User: What are the target and the starting binder?

Advisor: The target, an actinomycete flavin reductase family protein or possibly one domain of it, is: MTSPAHETVGAEHLRRLLRRWATTVTVVTAAGDGRPFGFTATSFTSVSLRPPVMSFCVDRGSSSWTMLREAEHVAVHVLDAGQADLARTFATRGIDRFAATGWRPGPYGVPLLPRSLAWLVCHVSARIPAGDHVIVLAEPLEAQIGDGSPLLYHDGQYAALA

The starting design, a 65-residue minibinder, is: MEELRLRMRRLRTKDGRIKYQFIDLDTGIKASIRPDPRFPTEEAARERAEAILRIARKLRAAAQQ

The predicted pose of the binder on its target:
């Protein structure tokens, strides 16, 4: 037996650890050539107040990244506790996510979805490669805050505050 | 504060407006700043881009560890 080796956290170990995290659920939307696109994200967070900068991560190999590479503006919808089905829709591959979902063009042409806890319309200011993901920096330009409680994601399930 | 080594480019957006892109020469990361009343001059746009790129440097360094 050699000396004890350094213990590292591999991808499988990290995935198990992350199931213990609770995260806020968002849907990010943008427009490409007049067509809406969007996806569910649980990585939305604040990184600076002065200047105001938010971030979220996108899998580099996803169709979402393909569409986001050229987007100048996005809307980020913080989902309400009653919107688990909307979150599932925007996480499901191979469907028209906007078919049954009402939406309207918002500022800068970004699709706005109805009935969210809050939404932010942002300018995409930077894209930072980070392993198998890209960190997107987004500057909020306009926002609306509603009433209600947030939708959460924990242990592979959507949940609400008690 | 450490001064960033930047290259600036003027680019045309799809809607025909001009945006500024500042490239951090040490990292290759790009910050895009659209002209608006908050950034009426190229110098103001540069200052905003520097703030964004300093954030980006911190995040890139963390992602590589």
């Amino acid at each position: 037996m050699t000396s004890p080796a350094h213990e590292t956290v591999g991808a499988e170990h990290l995935r198990r650890l992350l199931r213990r995290w609770a995260t806020t659920v968002t849907v990010v939307t943008a427009a490409g050539d007049g067509r809406p696109f969007g996806f569910t994200a649980t990585s939305f967070t604040s990184v600076s107040l002065r200047p105001p900068v938010m971030s979220f991560c996108v899998d580099r190999g996803s169709s979402s990244w393909t569409m986001l590479r050229e987007a100048e503006h996005v809307a980020v919808h913080v989902l309400d506790a009653g919107q688990a089905d909307l979150a599932r829709t925007f996480a499901t591959r191979g469907i028209d996510r906007f078919a049954a979902t009402g939406w309207r063009p918002g500022p800068y042409g970004v699709p706005l979805l109805p009935r969210s806890l809050a939404w932010l319309v942002c300018h995409v200011s930077a894209r930072i490669p980070a392993g198998d993901h890209v960190i997107v920096l987004a500057e909020p330009l306009e926002a609306q805050i509603g009433d209600g409680s947030p939708l959460l994601y924990h242990d592979g399930q959507y949940a609400a505050l008690a | 504060m450490e001064e960033l080594r930047l290259r600036m480019r003027r680019l045309r957006t799809k809607d025909g407006r001009i945006k500024y892109q500042f490239i951090d020469l040490d990292t290759g990361i790009k910050a895009s700043i659209r002209p608006d009343p908050r950034f009426p001059t190229e110098e103001a746009a540069r200052e905003r881009a520097e703030a964004i790129l300093r954030i980006a440097r911190k995040l890139r360094a963390a992602a590589q560890q």

User: Where does it sit?

Advisor: The binder's third strand pairs with the target strand carrying Ser125, while its helix lies across target Pro51, Val53, Ile128, Ile135 and Leu137. Target Glu72 and Glu139 offer negative charges. All structures and outcomes here are computed predictions, untested by experiment. Each round mutates the template, the best binder so far.

User: What does p.Thr13Asn + p.Lys19Tyr + p.Ser32Asn + p.Leu53Arg do?

Advisor: Predicted affinity falls, so the template stays. Binder Ser32 makes a backbone hydrogen bond to target Ser125 and binder Lys19 grazes target Glu72, while the other mutated positions lack steady contacts. The variant has no reliable placement, leaving the cause open.

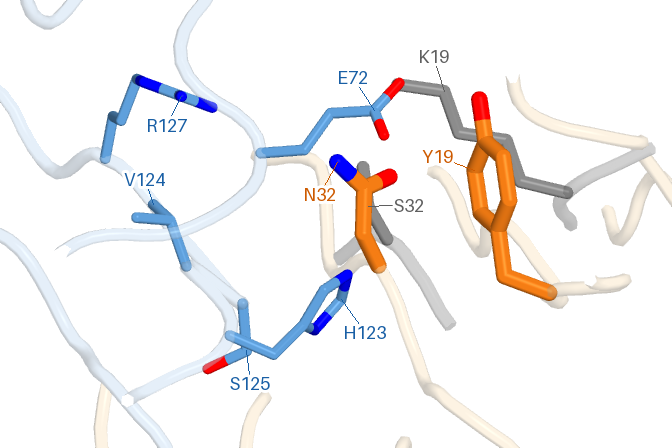
Binder p.Ser32Asn and p.Lys19Tyr near target Glu72, His123 and Ser125, with old side chains gray, new ones orange and target residues blue. Dashes in these pictures mark polar contacts in a single prediction; the discussion ignores those that don't recur across predictions.

User: And p.Ser32Glu + p.Phe39Tyr?

Advisor: Predicted affinity is about the same, and neither is kept. Binder Glu32 preserves the bond to target Ser125, which uses only backbone atoms. Binder loop position 39 makes no steady contact with either ring.

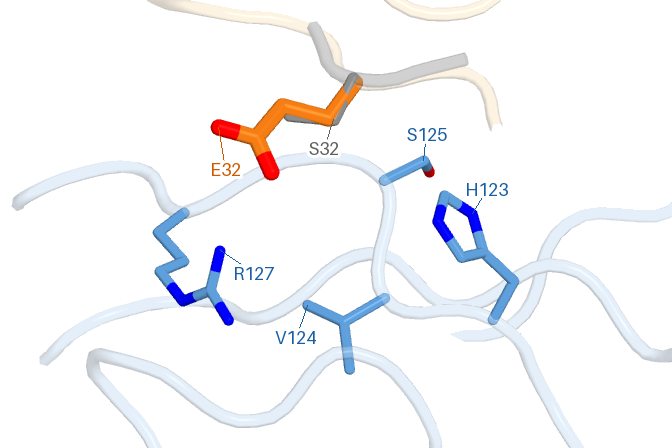
Binder p.Ser32Glu beside target His123, Ser125 and Arg127.

User: What about p.Tyr20Arg + p.Ser32Glu + p.Ala51Ile + p.Arg60Gln?

Advisor: This is expected to be a stronger binder and becomes the template. In the helix, Ile51 still meets target Pro51 and Gln60 still meets target Ile128, while binder Ile52 gains target Ser125. The strand pairing persists, and binder position 20 remains without steady contact. Isoleucine may cover the proline better than alanine, but no mutation can be credited alone.

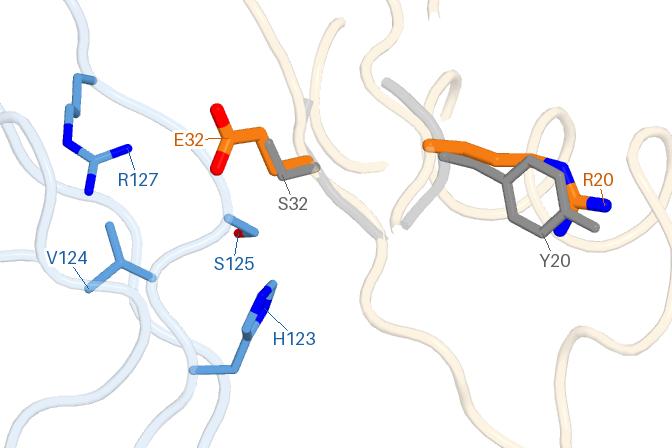
Binder p.Ser32Glu and p.Tyr20Arg with target His123, Ser125 and Arg127.

User: How does p.Lys14Val + p.Gln60Leu fare?

Advisor: The pair is predicted to destabilize the complex and is dropped. Binder Leu60 rests against target Ile128 as glutamine does, but Val14 gives up lysine's faint touch on target Glu72, and binder Arg34 loses target Leu141. Removing a positive charge near a glutamate may contribute.

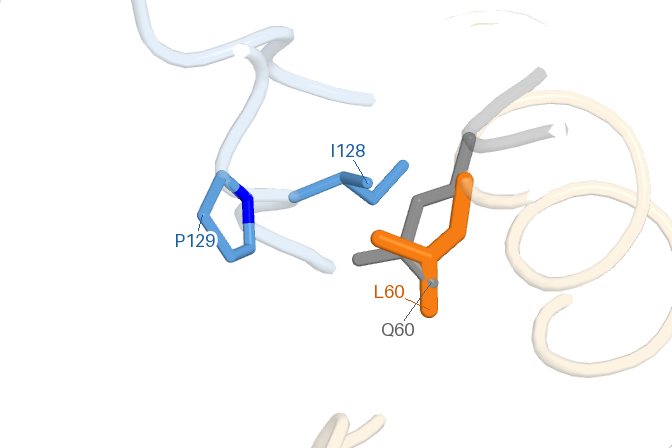
Binder p.Gln60Leu beside target Ile128 and Pro129.

User: What follows from p.Arg38Ile?

Advisor: Predicted affinity rises, and the template takes Ile38. The arginine in this binder loop only brushes target Leu141, and isoleucine makes no steady contact. Binder Ile52 gains target Val53, so the benefit may be indirect.

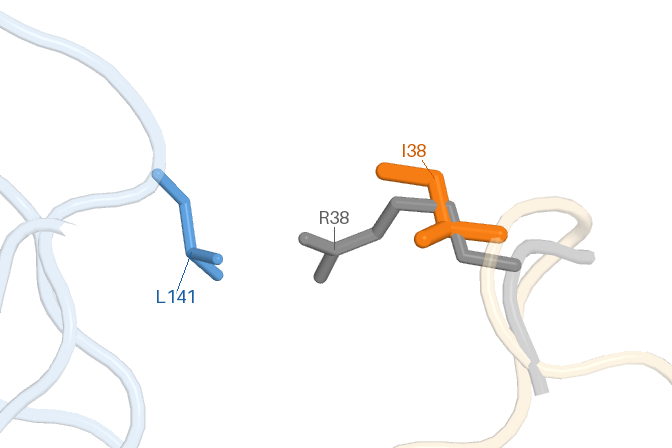
Binder p.Arg38Ile near target Leu141.

User: And p.Ala31Ile?

Advisor: It is expected to reduce affinity, so Ala31 stays. On the binder's third strand, isoleucine skims target Ala126 as well as Ser125, and binder Lys14 gains a salt bridge to target Asp33. However, binder Ile52 loses target Val53 and binder Ile55 loses target Leu137. The extra bulk may nudge the helix aside.

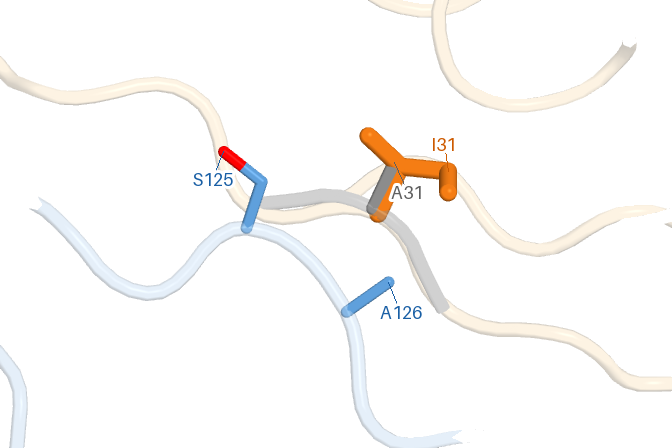
Binder p.Ala31Ile beside target Ser125 and Ala126.

User: What happens with p.Ala31Thr + p.Ala56Leu?

Advisor: Predicted affinity falls sharply, and both are discarded. Binder Ala31 lies near target Ser125, and binder Ala56 sits against target Ile128. No dependable arrangement emerges with the larger side chains. Crowding is plausible, though it cannot be assigned to either position.

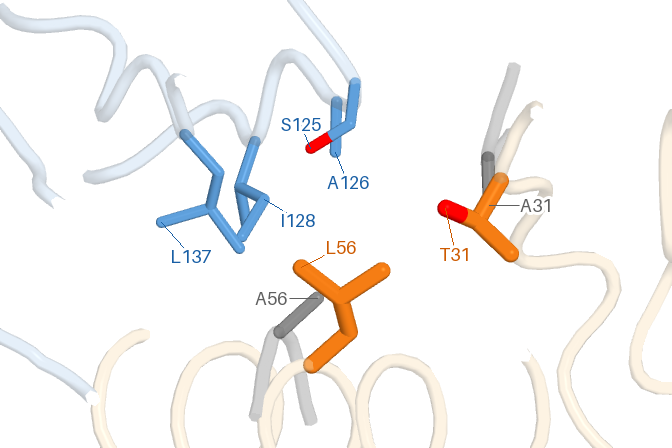
Binder p.Ala56Leu and p.Ala31Thr with target Ser125, Ala126, Ile128 and Leu137.

User: And p.Arg34Gly + p.Arg48Trp + p.Ile51Tyr + p.Gln60Trp?

Advisor: A much weaker binder is expected, with no settled position, so the template stands. Glycine removes the binder side chain that meets target His123 and Leu141, and Trp48 cannot reproduce arginine's salt bridge to target Glu139. Large rings also replace the residues facing target Pro51 and Ile128. Any of these could matter.

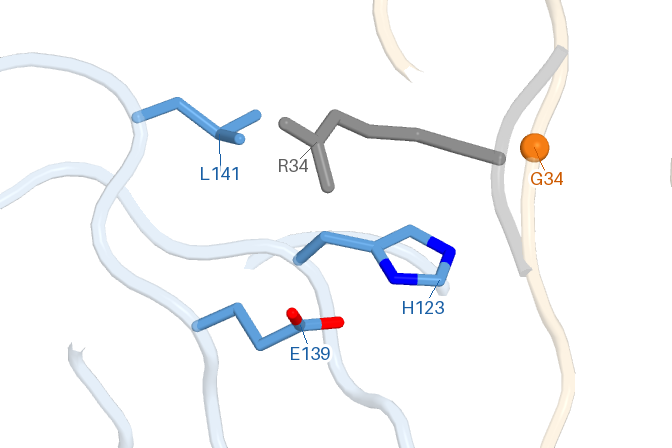
Binder p.Arg34Gly near target His123, Glu139 and Leu141, with the variant overlaid on the earlier design's pose.

User: What does p.Arg48Val do?

Advisor: It is predicted to destabilize the complex greatly and is rejected. Binder Arg48 lies along target Pro51 and pairs with target Glu139, whereas short, uncharged valine hardly reaches the proline and forms no salt bridge. Binder Ile52 and Ile55 both lose target Val53, and Ile52 also loses Glu139, suggesting that the arginine anchors the helix.

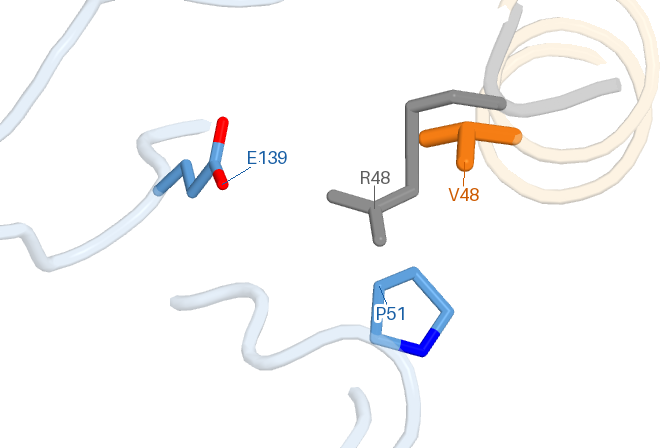
Binder p.Arg48Val with target Pro51 and Glu139.

User: How about p.Ile55Pro?

Advisor: Predicted affinity drops steeply, so Ile55 remains. This binder residue nestles among target Val47, Val53 and Leu137, and the proline variant cannot be placed reliably. Proline offers less nonpolar reach and lacks the backbone hydrogen a helix needs, so both packing and fold probably suffer.

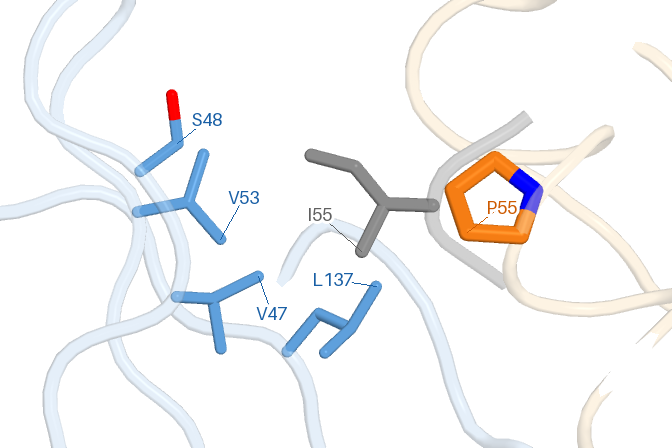
Binder p.Ile55Pro among target Val47, Val53 and Leu137.

User: And p.Glu32Phe + p.Arg34Gln?

Advisor: Little change in affinity is expected, and the template is unchanged. Binder Phe32 keeps the backbone bond to target Ser125, and Gln34 still lies against target His123 and Leu141. Neither charge seems essential, at least when both go together.

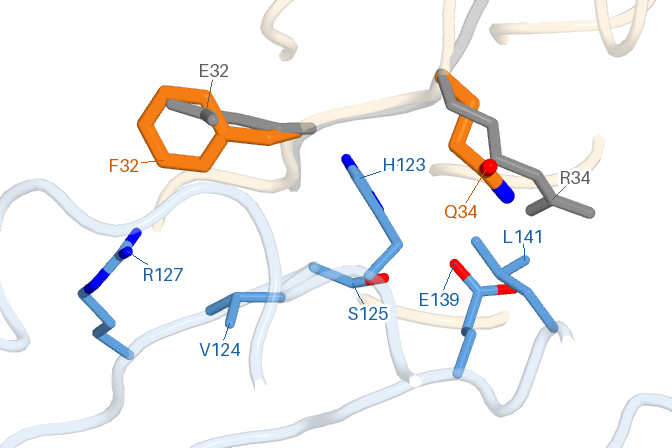
Binder p.Arg34Gln and p.Glu32Phe with target His123, Ser125 and Leu141.

User: What about p.Ala31Leu + p.Arg34Gln + p.Ile55Val + p.Gln60Met?

Advisor: This set is expected to reduce affinity greatly and is not kept. Its placement is uncertain, so new contacts are unknown. Binder Gln34 is tolerated in the previous round, which points toward the others: more bulk near target Ser125, less reach toward target Val47, Val53 and Leu137, or methionine beside target Ile128.

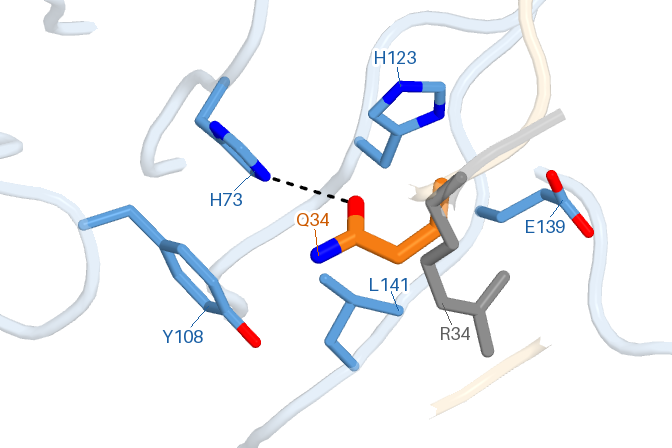
Binder p.Arg34Gln near target His123, Glu139 and Leu141.

User: What does p.Ile33Pro do?

Advisor: Predicted affinity holds roughly level, and Ile33 stays. Both residues in this binder strand graze target His123, and proline also grazes target Glu139. Binder Lys14 and Arg17 gain salt bridges to target Asp33 and Glu72 respectively, and binder Glu32 gains a backbone hydrogen bond to His123. The contacts do not explain why no benefit follows.

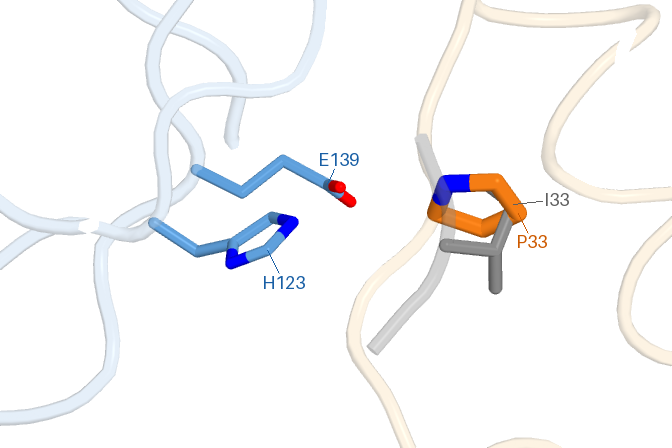
Binder p.Ile33Pro beside target His123 and Glu139.

User: And p.Pro40Ala + p.Leu59Val?

Advisor: The pair is predicted to stabilize the complex, and both enter the template. Binder Val59 retains leucine's contacts with target Ile128 and Ile135, and loop position 40 has no steady partner before or after. Binder Ile52 even loses target Val53, so the contacts leave this gain unexplained.

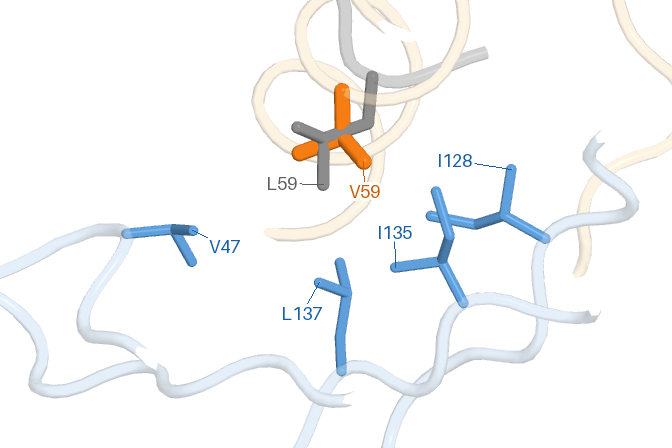
Binder p.Leu59Val among target Val47, Ile128, Ile135 and Leu137.

User: How does p.Glu32Gln + p.Val59Phe compare?

Advisor: It is expected to bind about equally well and is not adopted. Binder Gln32 maintains the strand pairing. Phe59 reaches target Val47 as well as Ile128 and Ile135, but binder Gln60 loses Ile128. This spot apparently accepts nonpolar side chains of several sizes.

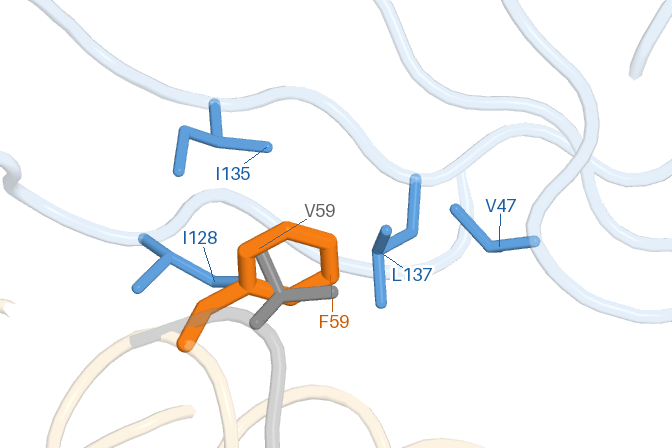
Binder p.Val59Phe among target Val47, Ile128, Ile135 and Leu137.

User: And p.Lys19Arg + p.Ile29Pro + p.Lys30Phe + p.Arg48Lys?

Advisor: A far weaker binder is expected, with no trustworthy pose, so all are dropped. In the template, Ile29 contacts target Ile128, Lys30 skims target Ser125 to Arg127, Lys19 skims target Glu72 and His123, and Arg48 pairs with target Glu139. Proline might distort the pairing strand, but the effects are inseparable here.

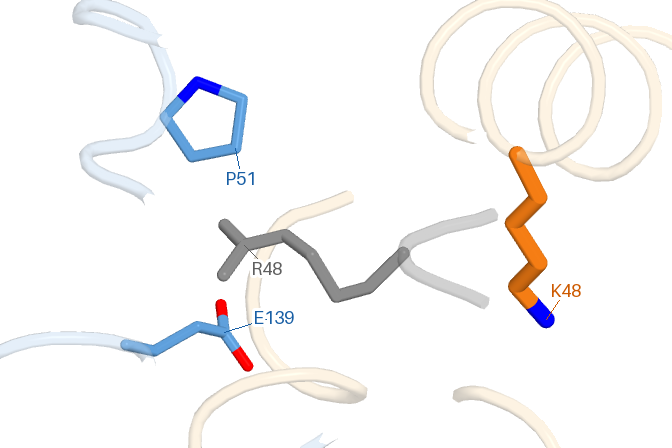
Binder p.Arg48Lys near target Pro51 and Glu139, with the variant overlaid on the earlier design's pose.

User: What about p.Arg48Lys alone?

Advisor: Predicted affinity falls, so Arg48 stays. Lysine keeps the salt bridge to target Glu139 but loses target Pro51. Binder Ile55 also loses target Leu137, although binder Lys19 gains a salt bridge to target Glu72. Together with the valine result, this suggests that arginine supplies both charge and a broad surface against the proline.

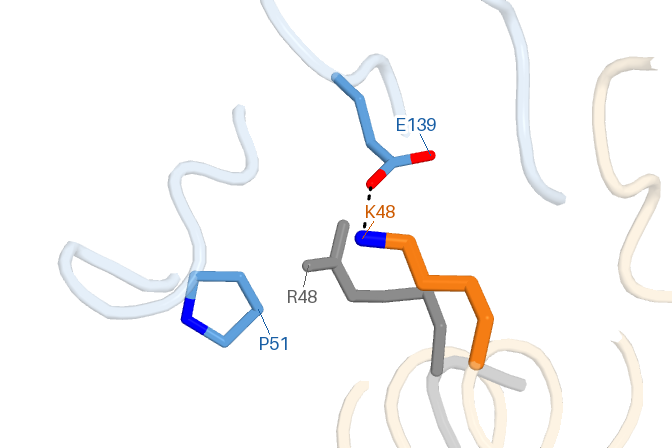
Binder p.Arg48Lys with target Pro51 and Glu139.

User: And p.Lys14Glu + p.Ala63Val?

Advisor: These are predicted to destabilize the complex, and neither is retained. Binder Glu14 keeps lysine's backbone hydrogen bond and contact with target Glu72, but brings negative charges together. Binder Val63 meets target Ala130 more firmly than alanine, while losing a faint touch on target Ile135. Repulsion is a plausible cause, though not isolated.

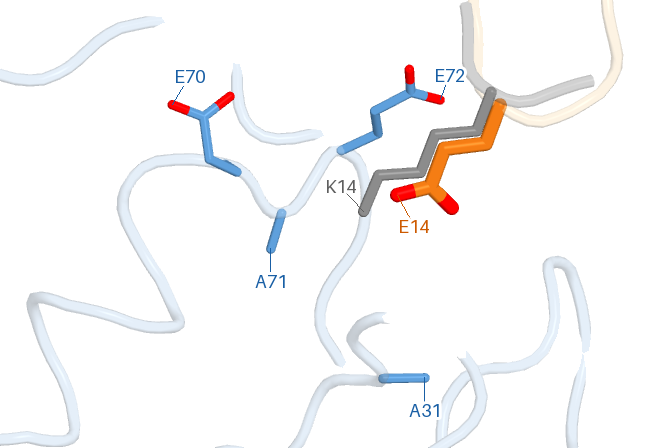
Binder p.Lys14Glu near target Glu70, Ala71 and Glu72.

User: Which design is best overall?

Advisor: The template carrying p.Tyr20Arg + p.Ser32Glu + p.Arg38Ile + p.Pro40Ala + p.Ala51Ile + p.Leu59Val + p.Arg60Gln is expected to be a much stronger binder than the start, with a confidently modelled interface: MEELRLRMRRLRTKDGRIKRQFIDLDTGIKAEIRPDPIFATEEAARERAEIILRIARKVQAAAQQ

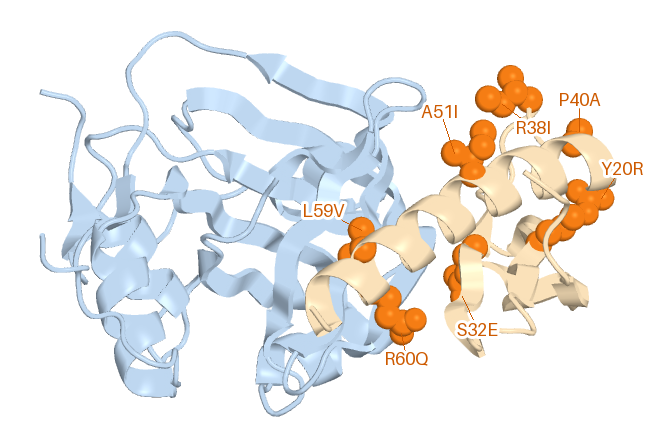
The final complex, with target pale blue, binder pale orange and side chains differing from the start as orange spheres.

User: What does this target want from a binder?

Advisor: The predictions favor a paired strand beside a largely nonpolar helix face. Binder Arg48 spans target Pro51 and Glu139, and binder Ile55 fills the patch at target Val47, Val53 and Leu137. Binder Ile51 and Ile52 extend that face, while Ile29, Ala56, Gln60 and a nonpolar residue at 59 surround target Ile128. Binder position 32 pairs through its backbone with target Ser125 and accepts varied side chains, and arginine or glutamine at 34 covers target His123 and Leu141.

They disfavor valine or lysine at binder position 48, proline at 55 and added bulk at 31. Less certainly, since those mutations come in combinations, they favor keeping binder position 56 small and 14 positive beside target Glu72.